# Side-chain changes in a minibinder directed at phage repressor CI

The target was the phage repressor protein CI from Klebsiella, possibly a single domain of it: MRADGDDDKKPSHINHDVFRVDILDLAVSAGPGIVNQEFVEILHSVEYAPAEARHMFDGRKAENIRIINVRGDSMSGTIEPGDLLFVDISVKSFDGDGIYAFLYDDTAHVKRLQKMKDKLLVISDNKSYAAWDPIEKDEMNRVFVFGKVIGSMPQTYRKHG

The starting design was an 81-residue minibinder: RLRAKKSSANEQLFADFLKRKFGDPEEVELTYDEFQTVLFEFIVAVLAANKDLSDVSFKDLVDILREMKENGIKTVTFDLN

Here is the predicted structure of the unmutated complex.
Amino acid sequence: MRADGDDDKKPSHINHDVFRVDILDLAVSAGPGIVNQEFVEILHSVEYAPAEARHMFDGRKAENIRIINVRGDSMSGTIEPGDLLFVDISVKSFDGDGIYAFLYDDTAHVKRLQKMKDKLLVISDNKSYAAWDPIEKDEMNRVFVFGKVIGSMPQTYRKHG
Amino acid sequence: RLRAKKSSANEQLFADFLKRKFGDPEEVELTYDEFQTVLFEFIVAVLAANKDLSDVSFKDLVDILREMKENGIKTVTFDLN
């Protein structure tokens, strides 16, 4: 049994190493519940060349990376307002000191988490922000990790017209 | 095995988000990990889009995630109608 006809000279399979990452820049018009505005879904992705992808994301799958934009300044000195953050969403719990996107109770945060014995320190790299009380071991059920920030990229645009 | 309510404004907005993300099926069933990721995407979208929503609370959605974790519930279904 042969596959497809008499001629097997088809280069149908090309190397597929396009690394495409979703940017979470979905613009949603949040009107009153009664007057639903059109959701303007602006889904963007970025393709990285294999060499860049290896450098930036080595060992991680593209489907596990999300790019988000940071608007707050609590991590200034490390992450500036307007920077793009690369978040590994396969990290669903604390797996070592680092910067995380997480829920605490019902609000979302991007902060440095650091283990201290039985406590989890929540650190704003901008020291004008008050330190959080450490999250105690019996309070860990209040924490849901969305992912670990593996990198960031400054984004500066100057409008001249 | 959990069926989510649509009783709050954020639950209704989340259903609209799911409708746009998944192409308007009658319902969407998400595993715990899928819901956690989609919730993250929703929260980012809401915070990016809204300067005027001073009372936006994610508590009702977060409570669903918490209930799934605490009770070992593997999936949640959202009715999009």
């Amino acid at each position: 049994m042969r596959a497809d006809g008499d001629d097997d000279k088809k280069p149908s399979h090309i190397n597929h190493d396009v690394f495409r990452v979703d940017i979470l820049d979905l613009a949603v018009s949040a009107g009153p519940g009664i007057v639903n505005q059109e959701f303007v879904e602006i889904l963007h992705s970025v393709e990285y060349a294999p060499a860049e992808a290896r450098h930036m994301f080595d060992g991680r799958k593209a489907e596990n990376i999300r790019i988000i934009n940071v608007r707050g300044d609590s991590m200034s000195g490390t992450i500036e307002p307007g920077d793009l953050l690369f978040v590994d969403i396969s990290v669903k719990s604390f797996d070592g000191d680092g910067i995380y996107a997480f829920l605490y109770d019902d609000t979302a945060h991007v902060k440095r988490l650091q283990k201290m014995k039985d406590k989890l320190l929540v650190i704003s790299d901008n020291k004008s922000y008050a330190a959080w009380d450490p999250i105690e071991k019996d309070e860990m059920n209040r924490v849901f990790v969305f992912g670990k920030v593996i990198g960031s990229m400054p984004q500066t645009y100057r409008k001249h017209g | 095995r959990l069926r989510a309510k649509k009783s709050s404004a954020n639950e209704q907005l989340f259903a609209d988000f799911l409708k746009r993300k998944f192409g308007d099926p009658e319902e969407v069933e998400l595993t715990y990990d899928e819901f956690q990721t989609v919730l993250f995407e929703f929260i980012v979208a809401v915070l990016a889009a809204n300067k005027d929503l001073s009372d936006v609370s994610f508590k009702d959605l977060v409570d669903i995630l918490r209930e799934m974790k605490e009770n070992g519930i593997k999936t949640v279904t959202f009715d999009l109608n």

The site centred on nonpolar strand residues of the target, including Ile68, Ala101, Phe144 and Phe146, bordered by loops carrying Leu24, Phe39, Lys92 and Asp106. The binder laid helix 2 across the centre, with helices 1 and 3 on the flanks. All structures and binding changes described here were computational predictions, not experimental observations. Each trial mutated the best design so far, termed the parent.

## 1. R20M, A45L and K59R

Binder Arg20, in helix 1, lay against target Phe39 and hydrogen-bonded to its backbone. Ala45, in helix 2, met target Leu26, and Lys59, in helix 3, met target Asp106.

The mutant was predicted to bind about as well as the parent and was set aside. In a shifted pose, Met20 lost the hydrogen bond, Leu45 reached target Leu24, Phe39, Ile42 and Leu43, and Arg59 formed a salt bridge with Asp106. Gains and losses may have cancelled.

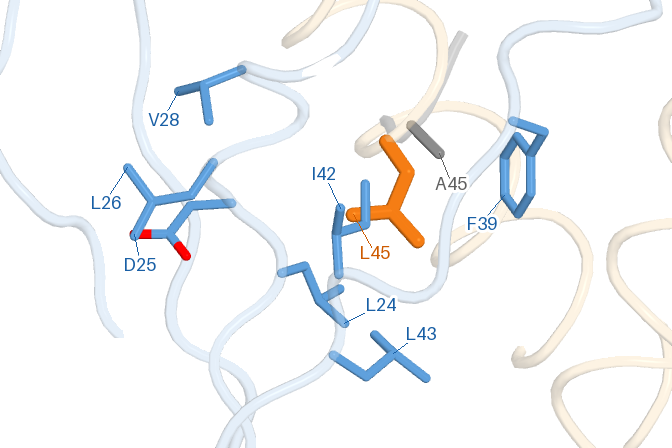
The A45L mutation near target Leu24, Leu26 and Phe39, with the old side chain gray, the new one orange and target residues blue. These views use one predicted model apiece and draw its polar contacts as dashes; some don't hold up in repeat predictions, and the text doesn't count them.

## 2. E41Y, A48V and F58M

Glu41, in the binder's helix 2, rested on target Leu24 and formed a salt bridge with target Arg66. The loop residues Ala48 and Phe58 only grazed target Arg71 and Asp106, respectively.

This variant was far inferior by the score. No reliable pose emerged, so its contacts could not be read. Tyrosine cannot replace the charge that paired with Arg66, a plausible cause, although the other mutations may have contributed.

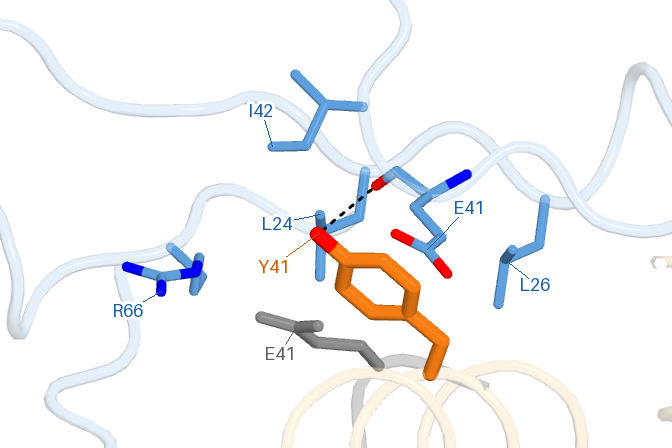
E41Y beside target Leu24, Leu26 and Arg66.

## 3. S57K and K69R

The binder's loop residue Ser57 made marginal contact with target Asp106, while Lys69, in helix 3, lay on target Phe144.

Predicted binding improved, and this design became the parent. Lys57 rested against Asp106 and Thr107, and Arg69 added hydrogen bonds to the backbone of target Asn141 and Val143. The pose also shifted: binder Asp52 met target Gly72, Leu53 met target Ala108, and Ser54 formed a backbone hydrogen bond with Ala108. Closer seating of the loop may have helped, but neither mutation could be credited separately.

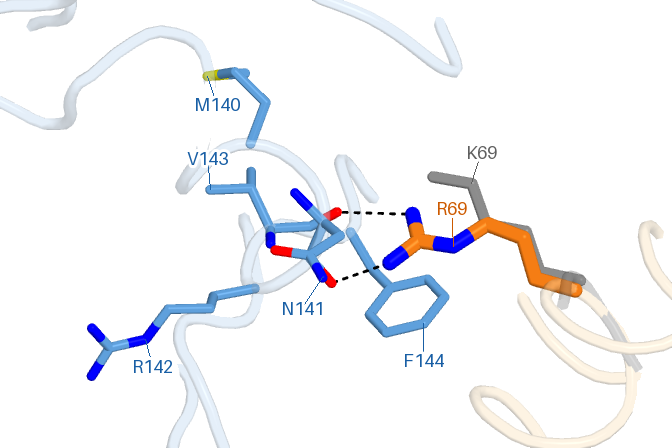
K69R with target Asn141, Val143 and Phe144.

## 4. V62A

Val62, in the binder's helix 3, sat against target Leu103.

The alanine variant proved superior by the score and was carried forward. Ala62 only brushed Leu103, Asp105 and Asp106, and binder Asp52 lost its contact with Gly72. These reduced contacts did not explain the gain, though a smaller side chain may have let the helix settle more comfortably.

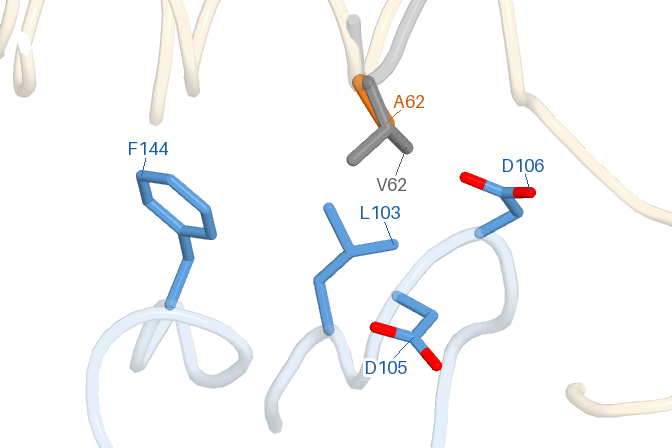
V62A near target Leu103, Asp105 and Asp106.

## 5. R66E

In the parent's helix 3, Arg66 hydrogen-bonded to the backbone of target Asp105, formed a salt bridge with Asp106 and leaned on Phe144.

Reversing the charge gave worse predicted binding, and arginine was retained. Glu66 kept only the Phe144 contact. Binder Asp63 no longer lay near the like-charged Asp106, but that relief apparently did not offset losing a positive partner for this acidic loop.

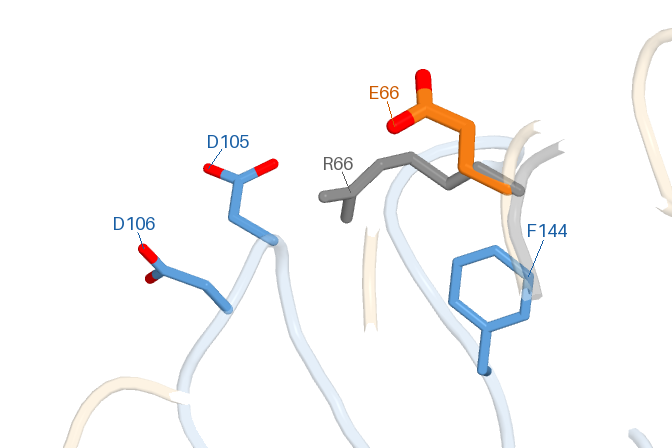
R66E alongside target Asp105, Asp106 and Phe144.

## 6. I43F, L47I and K51E

Binder Ile43, in helix 2, contacted target Phe146. Leu47, further along that helix, and the loop residue Lys51 lay at the fringe of target Arg71.

By the score, the mutant was inferior to the parent. Phe43 reached target Leu103 and Ala108 as well as Phe146, Ile47 had no persistent contact, and Glu51 made a backbone hydrogen bond with target Gly72. The added contacts left the decline unexplained; crowding by the ring was one possibility.

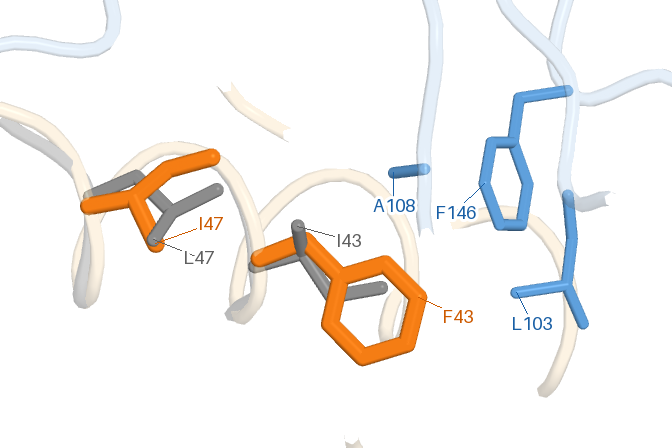
I43F and L47I, shown with target Leu103, Ala108 and Phe146.

## 7. V56I

Val56, in the binder's loop, lightly touched target Asp106 and Thr107.

Predicted binding was essentially unchanged, so the parent stood. Ile56 was equally peripheral, and its extra carbon probably found no surface to cover.

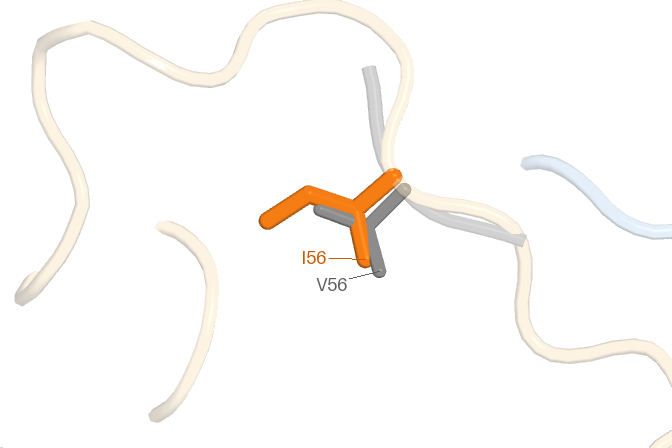
V56I, with no target residue near enough to be drawn.

## 8. F17Y

Phe17, in the binder's helix 1, now lay against target Phe39.

The score was about level with the parent's, and the mutation was not kept. Tyr17 preserved the contact, suggesting that the added hydroxyl was accommodated without finding a useful partner.

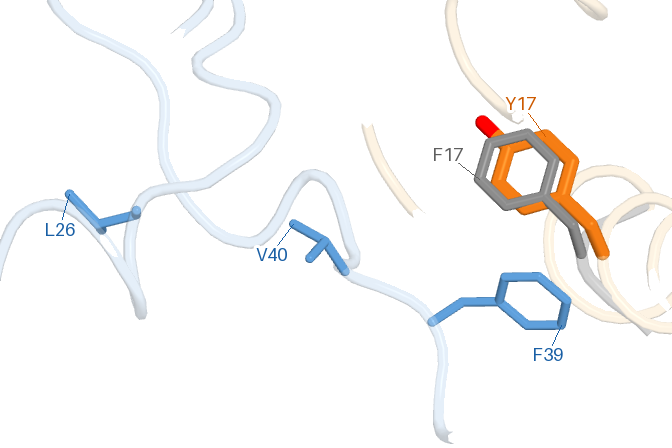
F17Y next to target Leu26, Phe39 and Val40.

## 9. F17D and V56L

These mutations revisited binder Phe17, on target Phe39, and Val56, at the edge of target Asp106 and Thr107.

The pair was predicted to bind worse and was dropped. Both new residues kept the same neighbours, but binder Arg66 lost its salt bridge with Asp106. That loss echoed trial 5, and a carboxylate is also a poor partner for an aromatic face; either could have contributed.

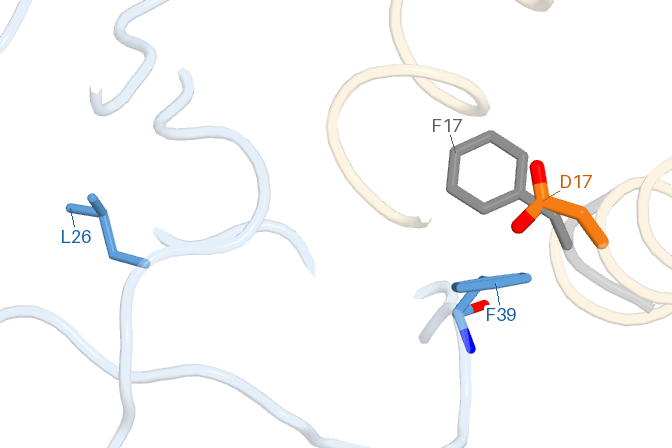
F17D facing target Leu26 and Phe39.

## 10. Q36L, L47S and A49R

Gln36, in the binder's helix 2, touched target Phe146 and hydrogen-bonded to the backbone of Val145. Leu47 and the loop residue Ala49 scarcely reached target Arg71 and Val28, respectively.

This combination was predicted to bind better and became the parent. Leu36 gave up the hydrogen bond but nestled against Lys92 and Phe146, Ser47 made no lasting contact, and Arg49 hydrogen-bonded to target Ser29. Leucine plausibly suited the aromatic ring and the lysine's hydrocarbon stem, while arginine could span the gap to the target's loop. Their separate contributions remained unknown.

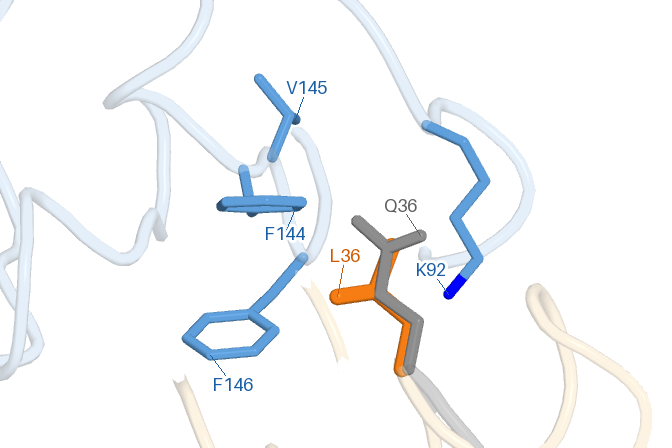
Q36L among target Lys92, Val145 and Phe146.

## 11. S54D

The binder's loop residue Ser54 shared a backbone hydrogen bond with target Ala108.

Aspartate made no appreciable difference to the score and was not adopted. Asp54 kept the bond and added contact with target His109. A bond between main chains would be expected to survive such a change of side chain.

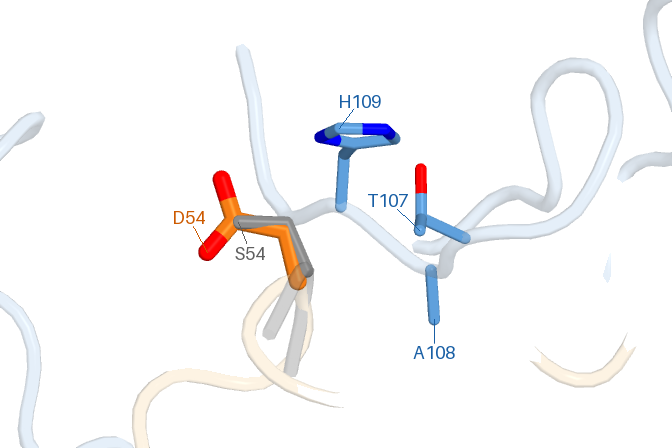
S54D beside target Thr107, Ala108 and His109.

## 12. L13M and F40I

Binder Leu13, in helix 1, touched target Phe39. Phe40, in helix 2, occupied a pocket formed by target Ile68, Val87, Ile89, Ala101 and Phe146.

The resulting design was inferior by the score. Met13 moved to target Val35 and binder Arg20 gained a hydrogen bond to the backbone of target Gln37, but Ile40 reached only Phe146. The shorter, branched side chain probably left the pocket underfilled, although its effect was not isolated.

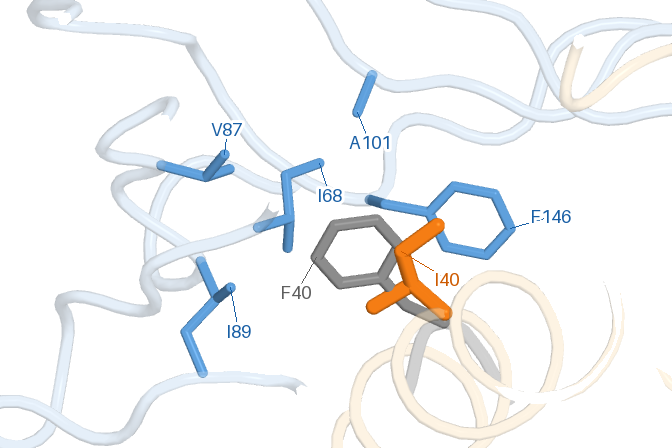
F40I with target Ile68, Val87, Ile89, Ala101 and Phe146.

## 13. L36F and F40L

Binder Leu36 lay against target Lys92 and Phe146, one helical turn from Phe40 in its five-residue pocket.

Predicted binding was far worse than the parent's. Phe36 extended to target Phe144 and Val145, while Leu40 kept only Phe146. Binder Thr37 lost its hydrogen bond to Lys92, and Glu41 its salt bridge with target Arg66. Moving the aromatic bulk along the helix may have both emptied the pocket and disturbed these neighbouring interactions.

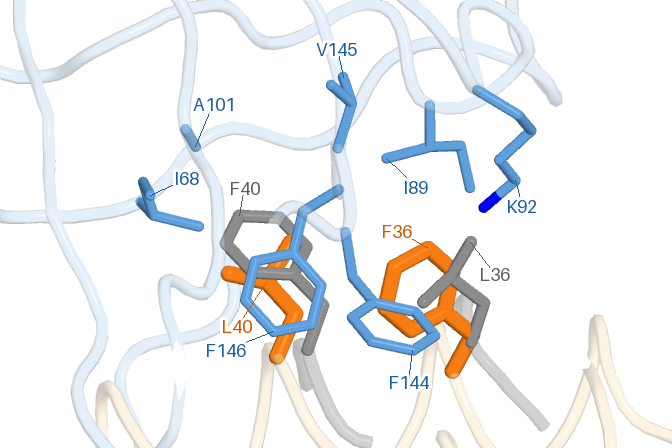
F40L and L36F near target Ile68, Ile89, Lys92 and Phe146.

## 14. R69E

Arg69, in the binder's helix 3, rested on target Phe144 and hydrogen-bonded to the backbone of Asn141 and Val143.

The variant was predicted to bind much like the parent, which was retained. Glu69 lost both hydrogen bonds but stayed on Phe144. Those bonds therefore seemed dispensable here, making them a doubtful explanation for the gain in trial 3.

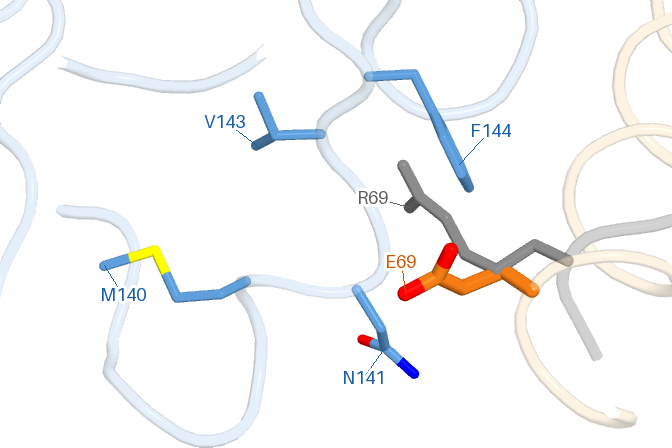
R69E near target Asn141, Val143 and Phe144.

## 15. L53F

Leu53, in the binder's loop, contacted target Ala108.

The score hardly distinguished mutant from parent, and leucine stayed. Phe53 additionally reached target Ile68, Val70 and Val110. The contacts did not reveal why this wider nonpolar coverage brought no benefit.

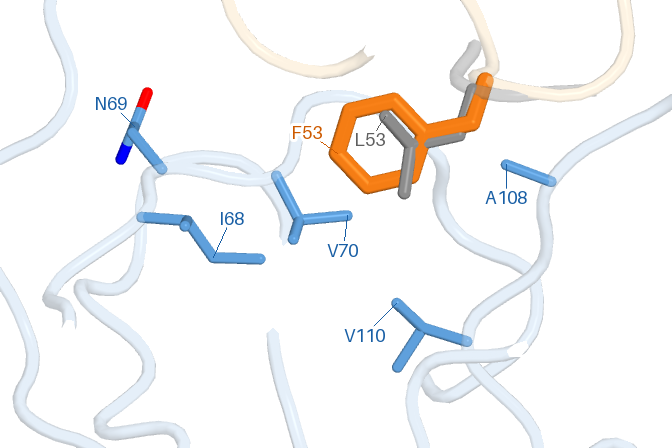
L53F among target Ile68, Val70, Ala108 and Val110.

## 16. L13Q

Binder Leu13, in helix 1, lay against target Phe39.

Predicted binding remained comparable, and the parent was kept. Gln13 made no consistent contact, and binder Phe17 also parted from Phe39. This flank apparently contributed little, which strengthened the suspicion that F40I caused the decline in trial 12.

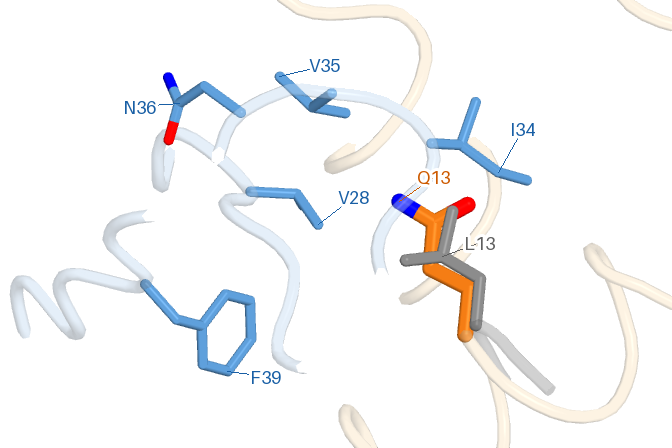
L13Q in the vicinity of target Val35 and Phe39.

## What the predictions favor

The best design came from trial 10 and carried Q36L, L47S, A49R, S57K, V62A and K69R. It was far superior to the start by the score, and its interface was modelled with confidence.

Its sequence was: RLRAKKSSANEQLFADFLKRKFGDPEEVELTYDEFLTVLFEFIVAVSARNKDLSDVKFKDLADILREMRENGIKTVTFDLN

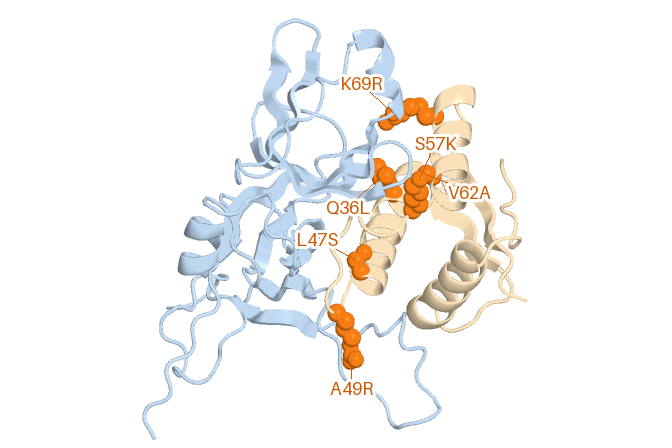
The final complex, with the target pale blue, the binder pale orange and side chains differing from the start as orange spheres.

The predictions favored a nonpolar core on helix 2, with binder Phe40 filling the pocket around target Ile68, Ile89 and Ala101, flanked by Leu36, Ile43 and Val44. Around it they favored complementary charges: binder Arg66 against target Asp106, supported by a single mutation, and binder Glu41 against target Arg66, supported less directly. Alanine was preferred to valine at binder position 62. Lys57 and Arg49 suited the bordering target loops, though each arrived with other mutations.

Binder positions 13, 53, 54, 56 and 69 tolerated the single substitutions tried, and position 17 accepted tyrosine. The predictions argued against an acid at position 66 and, from combined mutations only, against smaller aliphatic residues at 40, an acid at 17, or aromatic rings at 36, 41 and 43. Extra contacts alone did not reliably improve predicted binding; the favored design kept the pocket filled and both salt bridges intact.